The target is a C2H2-type domain-containing protein from Sulfolobaceae, possibly shown as a single domain.

Target sequence: MGSKMDSGISITAEKLVDITARVASKIKVEDREIEKAVGISSFNLAKKSVEKVAFWLTESRNSLLYCKLCGKGPFTKRGLYLHLIRLHRNEIKTMLEEELKNEIRAII

Starting minibinder sequence: NLGLDVPGLIRYARRASPRAKRRFIRILERLFERVAARMERADREGDERMKDQYGDDIDNIWDVLDEILILQRQDAAADAANQ

A model of the two together, with the target as the first chain:
Amino acid sequence: MGSKMDSGISITAEKLVDITARVASKIKVEDREIEKAVGISSFNLAKKSVEKVAFWLTESRNSLLYCKLCGKGPFTKRGLYLHLIRLHRNEIKTMLEEELKNEIRAII
Amino acid sequence: NLGLDVPGLIRYARRASPRAKRRFIRILERLFERVAARMERADREGDERMKDQYGDDIDNIWDVLDEILILQRQDAAADAANQ
């Protein structure tokens, strides 16, 4: 299966999928929500990963939101959130896992 | 404004067969595409009032579609438990 580090990354990524979809959809997420999900020691790592993945998930054209993974749109904020969770949950988790690994390596 | 009867549509969906649910999704997705095109036009024309109204319509369509997805997952879970 995976190493103990990979298992921890997978668990952490799963906890961050909903938060990442909300950030990508321009829905307010407080830092406290991220801290509660992953704990104080992982907060900076998680926040950075969430922000990077969320940036890659969505495109704004004027005031309308579009999904960069499949090009569908336009969406409201709520509509994009549902689209991401319904259609792209596994893709978002995978992107988070990779970004978490990248951020851990950057710490060295 | 489409004036969708979201509670009524969800009530229909709860009683619908799996095949009827799939057809309902297809109908709703076609409606979504039409409203989306109107929303894009309103945005290009700077018509904020109509853009907001079409956004409300899109949200109502997603509320119904989301419920049908939940019901489909329940149907799939029931089928898996019987196998």

All structures and effects described here are computed, and none has been checked by experiment.

## Variant 1: positions 40 and 55

What happens when the starting binder, our first template, receives E40R + G55A?

Prediction: The variant ranks far worse and is set aside. Binder Glu40, on helix 2, hydrogen-bonds to target Tyr66 and rests against Pro74, while binder Gly55, on helix 3, only grazes target Thr76. With the charge reversed and a methyl group added, the binder cannot be placed reliably. Either substitution could be responsible.

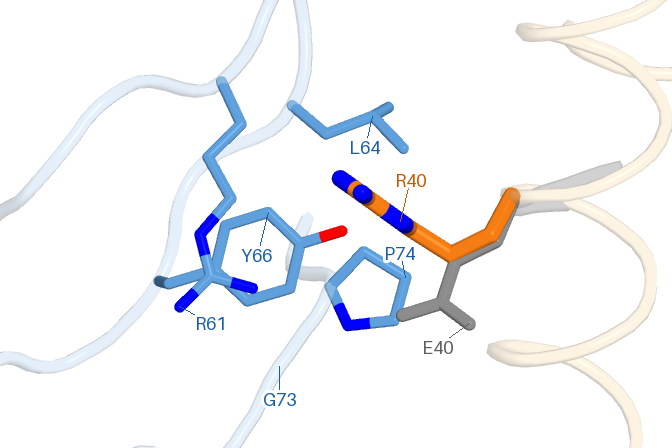
E40R overlaid on the template's pose, with the old side chain gray, the new one orange and target residues, including Arg61, Tyr66 and Pro74, blue. In every panel, a dashed line is a polar contact in that particular model; the discussion ignores those that don't recur across predictions.

## Variant 2: position 40

How does an aromatic ring fare here, with E40F alone?

Prediction: This substitution is predicted to impair binding severely, so the template stays. No dependable bound arrangement emerges. Phenylalanine cannot reproduce the glutamate's hydrogen bond to target Tyr66, which may matter on this template.

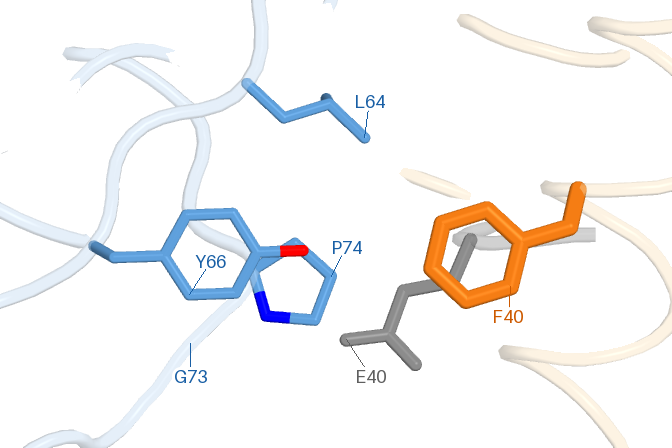
E40F beside target Leu64, Tyr66 and Pro74.

## Variant 3: position 43

What does the charge reversal D43K do?

Prediction: It ranks far worse and is dropped. Binder Asp43, on helix 2, hydrogen-bonds to Asn62 and Ser63 in a target loop and touches the adjacent Leu64. Lysine is longer and cannot accept hydrogen bonds, so it probably fits that loop poorly, though the variant's placement is too uncertain to tell.

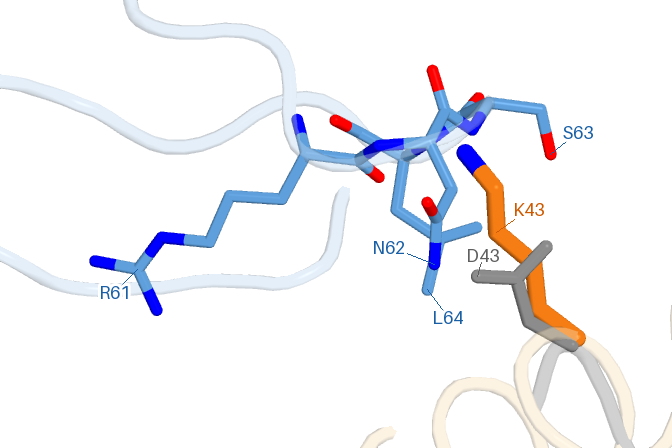
D43K superimposed on the template's pose, near target Asn62, Ser63 and Leu64.

## Variant 4: positions 40 and 59

What if two acidic residues become neutral, through E40Y + D59Q?

Prediction: The ranking hardly moves, and the template is retained. Binder Tyr40 keeps the hydrogen bond to target Tyr66 and lies against Leu64 and Pro74. On helix 3, binder Gln59 gives up the aspartate's bond to target Thr76, instead touching Phe75 and Gly79 and bonding to the latter's backbone. The binder shifts, gaining some packing but losing links to target Asn62 and Arg78. Tyrosine's hydroxyl may explain the contrast with phenylalanine, but the second substitution clouds that comparison.

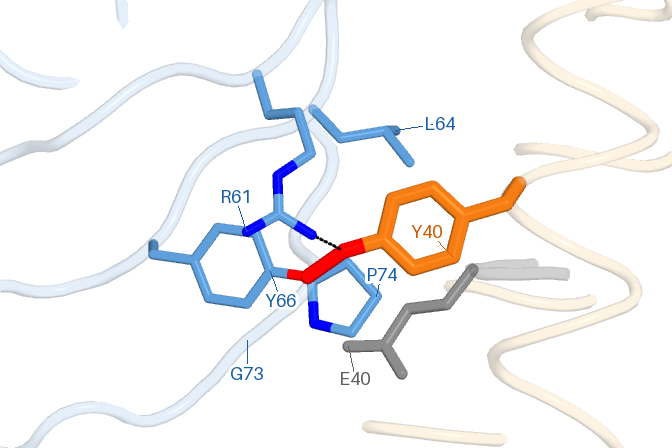
E40Y with target Leu64, Tyr66 and Pro74.

## Variant 5: position 69

Does L69M, on helix 3, make a difference?

Prediction: Modelled binding is essentially unchanged, so the binder keeps Leu69. The leucine leans on target Arg86, whereas methionine meets Leu87, and binder Arg73 gains a hydrogen bond to the backbone of target Arg86. This looks like an even trade between similar nonpolar side chains.

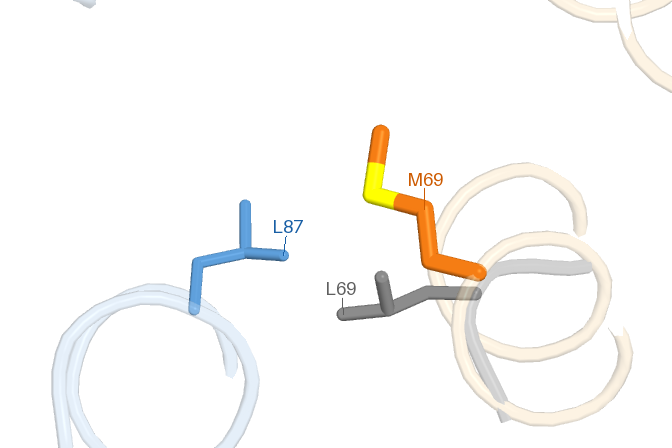
L69M near target Leu87, with the template overlaid on the variant's pose.

## Variant 6: position 43

How does a small polar side chain compare with aspartate in D43T?

Prediction: The variant ranks worse and is not kept. Its position on the target is uncertain. Threonine can hydrogen-bond, but its single hydroxyl and branched shape may be a poor replacement for the carboxylate that engages target Asn62 and Ser63.

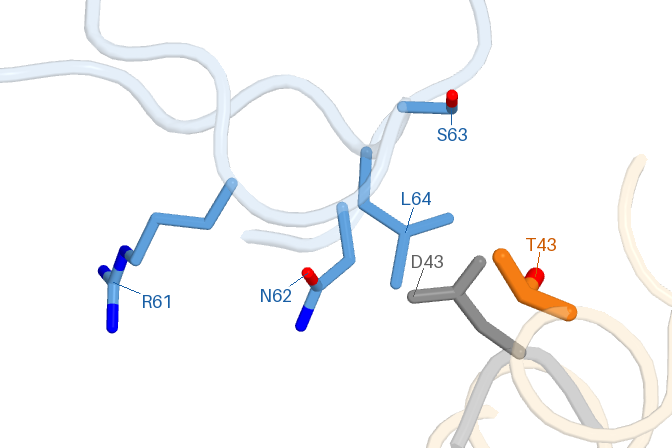
D43T next to target Asn62, Ser63 and Leu64.

## Variant 7: positions 58 and 62

What follows from I58M + W62D, both on helix 3?

Prediction: The pair is predicted to impair binding greatly, and the template stands. Binder Ile58 only brushes target Pro74, while binder Trp62 sits against target Phe75. The variant has no well-defined placement. Trading a large ring for a small charged group beside a phenylalanine is plausibly costly, but this variant does not separate the two substitutions.

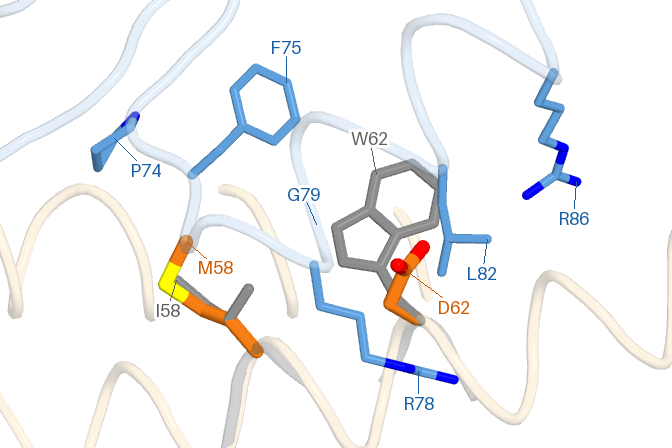
I58M + W62D laid over the template's pose, with target Pro74, Phe75, Arg78 and Leu82.

## Variant 8: position 39

What is the effect of M39Y, on helix 2?

Prediction: It ranks far better and becomes the template. Like the methionine, binder Tyr39 contacts target Leu64 and Pro74, but the binder settles differently. Its Phe32 now reaches target Gly73 and Pro74, its Glu40 leaves target Tyr66 and Pro74 for Leu64, and its Asp43 releases target Asn62. The broad, rigid ring may seat the helix against this nonpolar patch well enough to outweigh the lost hydrogen bonds.

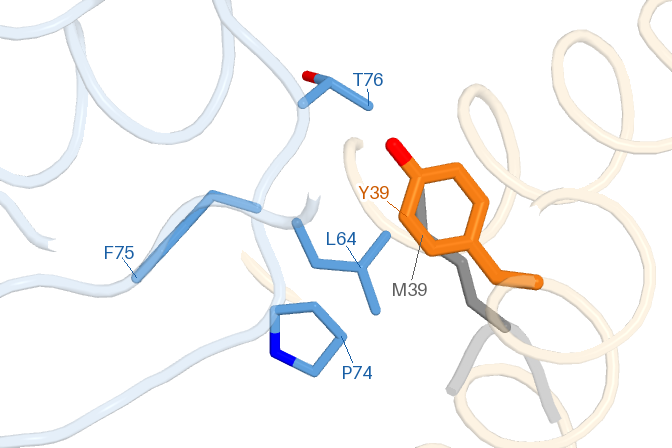
M39Y among target Leu64, Pro74, Phe75 and Thr76.

## Variant 9: position 73

With Tyr39 in place, how does the binder respond to R73Q?

Prediction: The result ranks far worse, so Arg73 stays. In the template, this helix 3 arginine lies along target Leu87 and hydrogen-bonds to its backbone. Glutamine scarcely reaches that leucine, suggesting that the position needs length as well as a hydrogen-bond donor.

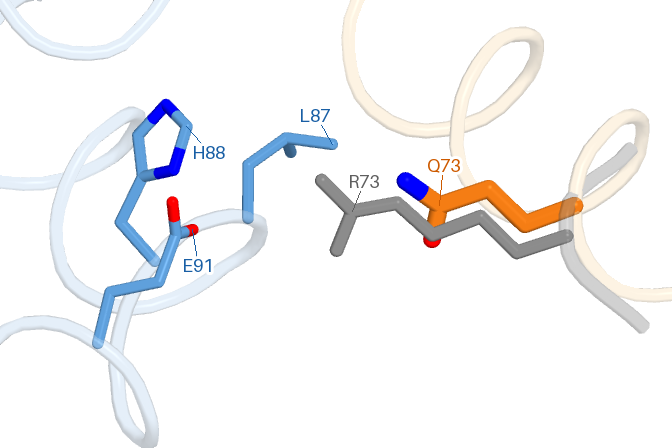
R73Q near target Leu87, His88 and Glu91.

## Variant 10: position 63

What if an acidic residue on helix 3 turns nonpolar, as in D63L?

Prediction: This is predicted to impair binding and is not carried forward. Binder Asp63 forms salt bridges with target Arg78 and Arg86, whereas leucine merely skims Leu82 and Arg86. Binder Glu67 picks up a bridge to target Arg86, but some helix 2 packing on target Leu64 and Pro74 disappears. A negative charge seems better suited to these arginines.

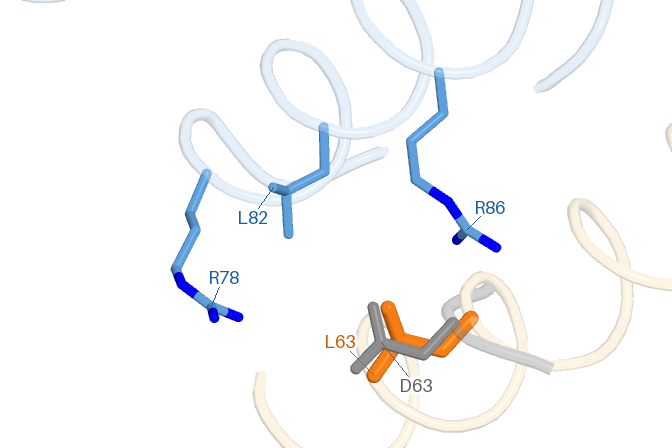
D63L with target Arg78, Leu82 and Arg86.

## Variant 11: positions 40 and 43

What comes of shortening one side chain and lengthening another, with E40T + D43E?

Prediction: The combination ranks worse, leaving the template as it is. Binder Thr40 largely loses contact with target Leu64. Binder Glu43 preserves the hydrogen bond to target Ser63, but not the aspartate's packing against Leu64. Binder Ala36 and Tyr39 also disengage from target Pro74. Looser packing is a likely cause, though it cannot be assigned to either substitution.

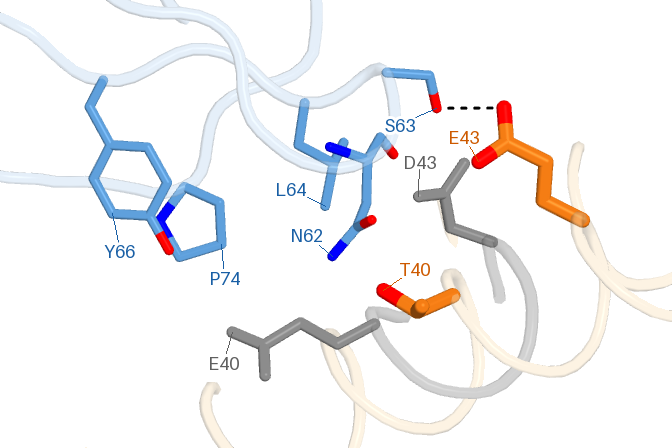
E40T + D43E beside target Ser63, Leu64 and Pro74.

## Variant 12: positions 33 and 58

How do two methionines, E33M + I58M, affect the design?

Prediction: Together they are predicted to improve binding, and both enter the template. Where binder Ile58 only grazes target Pro74, Met58 nestles against both Leu64 and Pro74. Binder position 33, on helix 2, has no consistent contact before or after, and binder Phe32, Ala36 and Tyr39 lose some packing on target Gly73 or Pro74. The contacts point to the longer reach of Met58, although no variant isolates it. Its presence here also casts suspicion on W62D in variant 7.

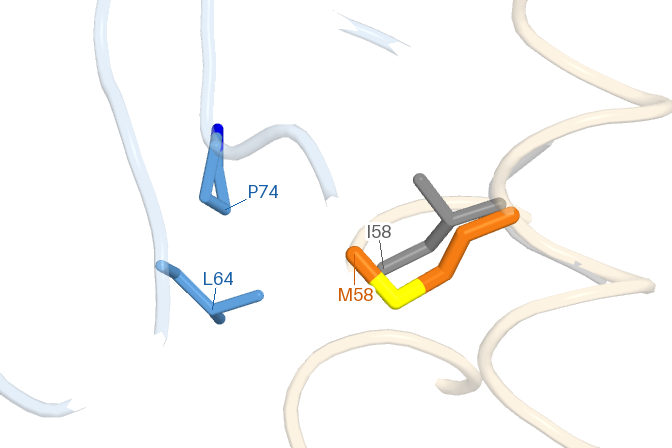
I58M with target Leu64 and Pro74.

## Variant 13: position 40

What does E40R do by itself on this template?

Prediction: It ranks about the same and is not adopted. Binder Glu40 now makes only glancing contact with target Leu64, and arginine does little more at Leu64 and Pro74. The contrast with variant 1 could reflect the absence of G55A, or a template that no longer uses the bond to target Tyr66.

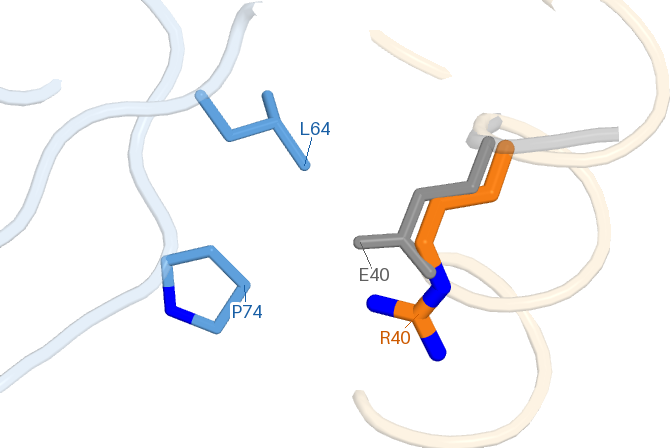
E40R near target Leu64 and Pro74.

## Variant 14: position 32

What happens when F32L replaces a ring on helix 2 with a smaller branched group?

Prediction: The variant ranks better and takes over as the template. Binder Leu32 maintains the phenylalanine's contact with target Pro74. Elsewhere, binder Glu29 gains a salt bridge to target Lys72, binder Met33 reaches target Pro74, and binder Glu40 hydrogen-bonds to target Asn62. Less bulk may let the helix fit more closely along its length.

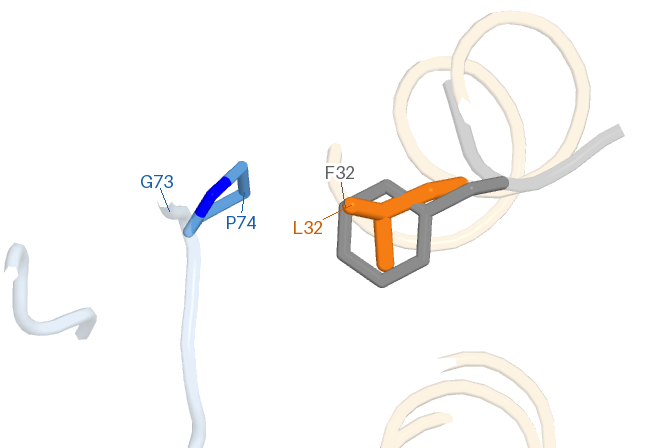
F32L beside target Gly73 and Pro74.

## Variant 15: position 40

How does the nonpolar substitution E40I fare?

Prediction: Expected binding stays about level, and the template keeps Glu40. Isoleucine gives up the hydrogen bond to target Asn62 but presses against that residue and still contacts Leu64. Packing may compensate for the missing polar link.

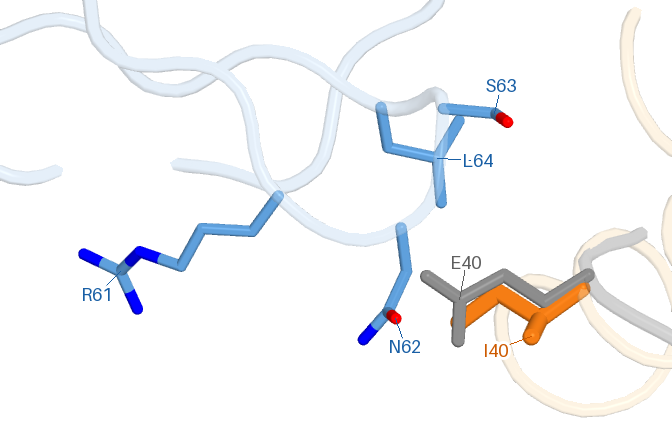
E40I with target Arg61, Asn62, Ser63 and Leu64.

## Variant 16: positions 29 and 36

What results from E29S + A36L, both on helix 2?

Prediction: This variant ranks far worse and is discarded. Binder Ser29 loses the glutamate's salt bridge to target Lys72. Binder Leu36 meets target Pro74 more fully than alanine does, but binder Leu32 and Met33 come away from that proline, and binder Glu40 loses its bond to target Asn62. The missing charge, crowding by leucine, or both could be responsible.

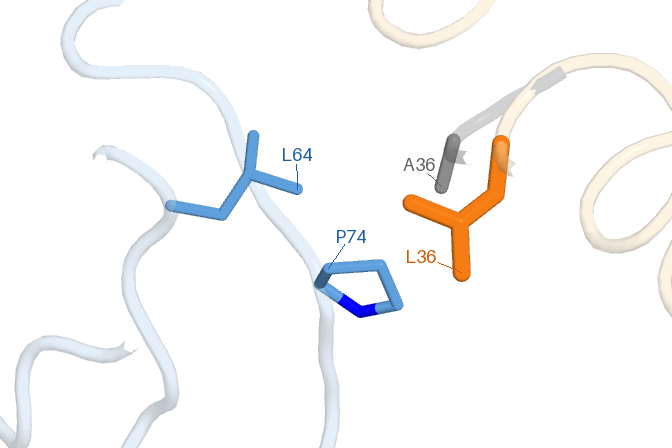
A36L next to target Leu64 and Pro74.

## What the target wants from a binder

The best design is variant 14, which carries F32L + E33M + M39Y + I58M. It ranks far better than the start, and its interface is predicted with confidence.

Final sequence: NLGLDVPGLIRYARRASPRAKRRFIRILERLLMRVAARYERADREGDERMKDQYGDDMDNIWDVLDEILILQRQDAAADAANQ

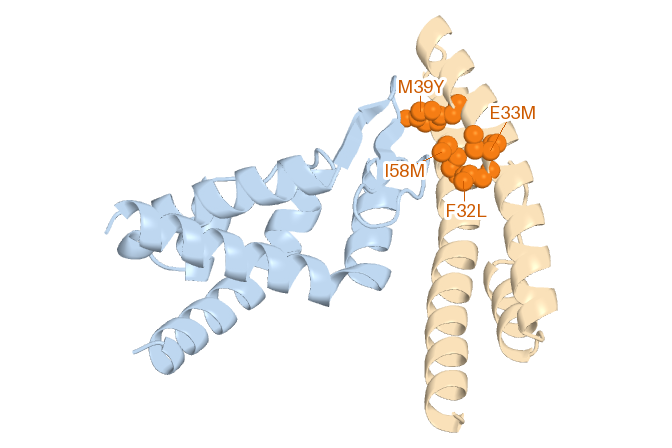
The whole final complex, with the target pale blue, the binder pale orange and the side chains that differ from the start as orange spheres.

Around target Leu64, Pro74 and Phe75, the predictions favor well-fitted nonpolar and aromatic binder side chains: tyrosine at 39, leucine at 32 and, on evidence from paired substitutions, methionines at 33 and 58 and tryptophan at 62.

They also favor matched polar partners around that patch. Binder Asp43 bonds to target Ser63, binder Asp63 pairs with target Arg86, and binder Arg73 reaches target Leu87 and Glu91. Binder Glu29 and Asp59 form salt bridges with target Lys72 and Arg78, respectively, though neither is varied alone. Binder Asp66 engages target His83 and Arg86, and binder Ile70 touches target Leu87, but both are untested. Binder position 69 accepts leucine or methionine on the starting design, and position 40 is sensitive there yet tolerates arginine or isoleucine on later templates.

The predictions disfavor lysine or threonine at binder position 43, leucine in place of the acid at 63, and glutamine in place of the arginine at 73. They also argue against combining the loss of binder Glu29 with extra bulk at 36 and, less directly, against replacing binder Trp62 with a small charged residue.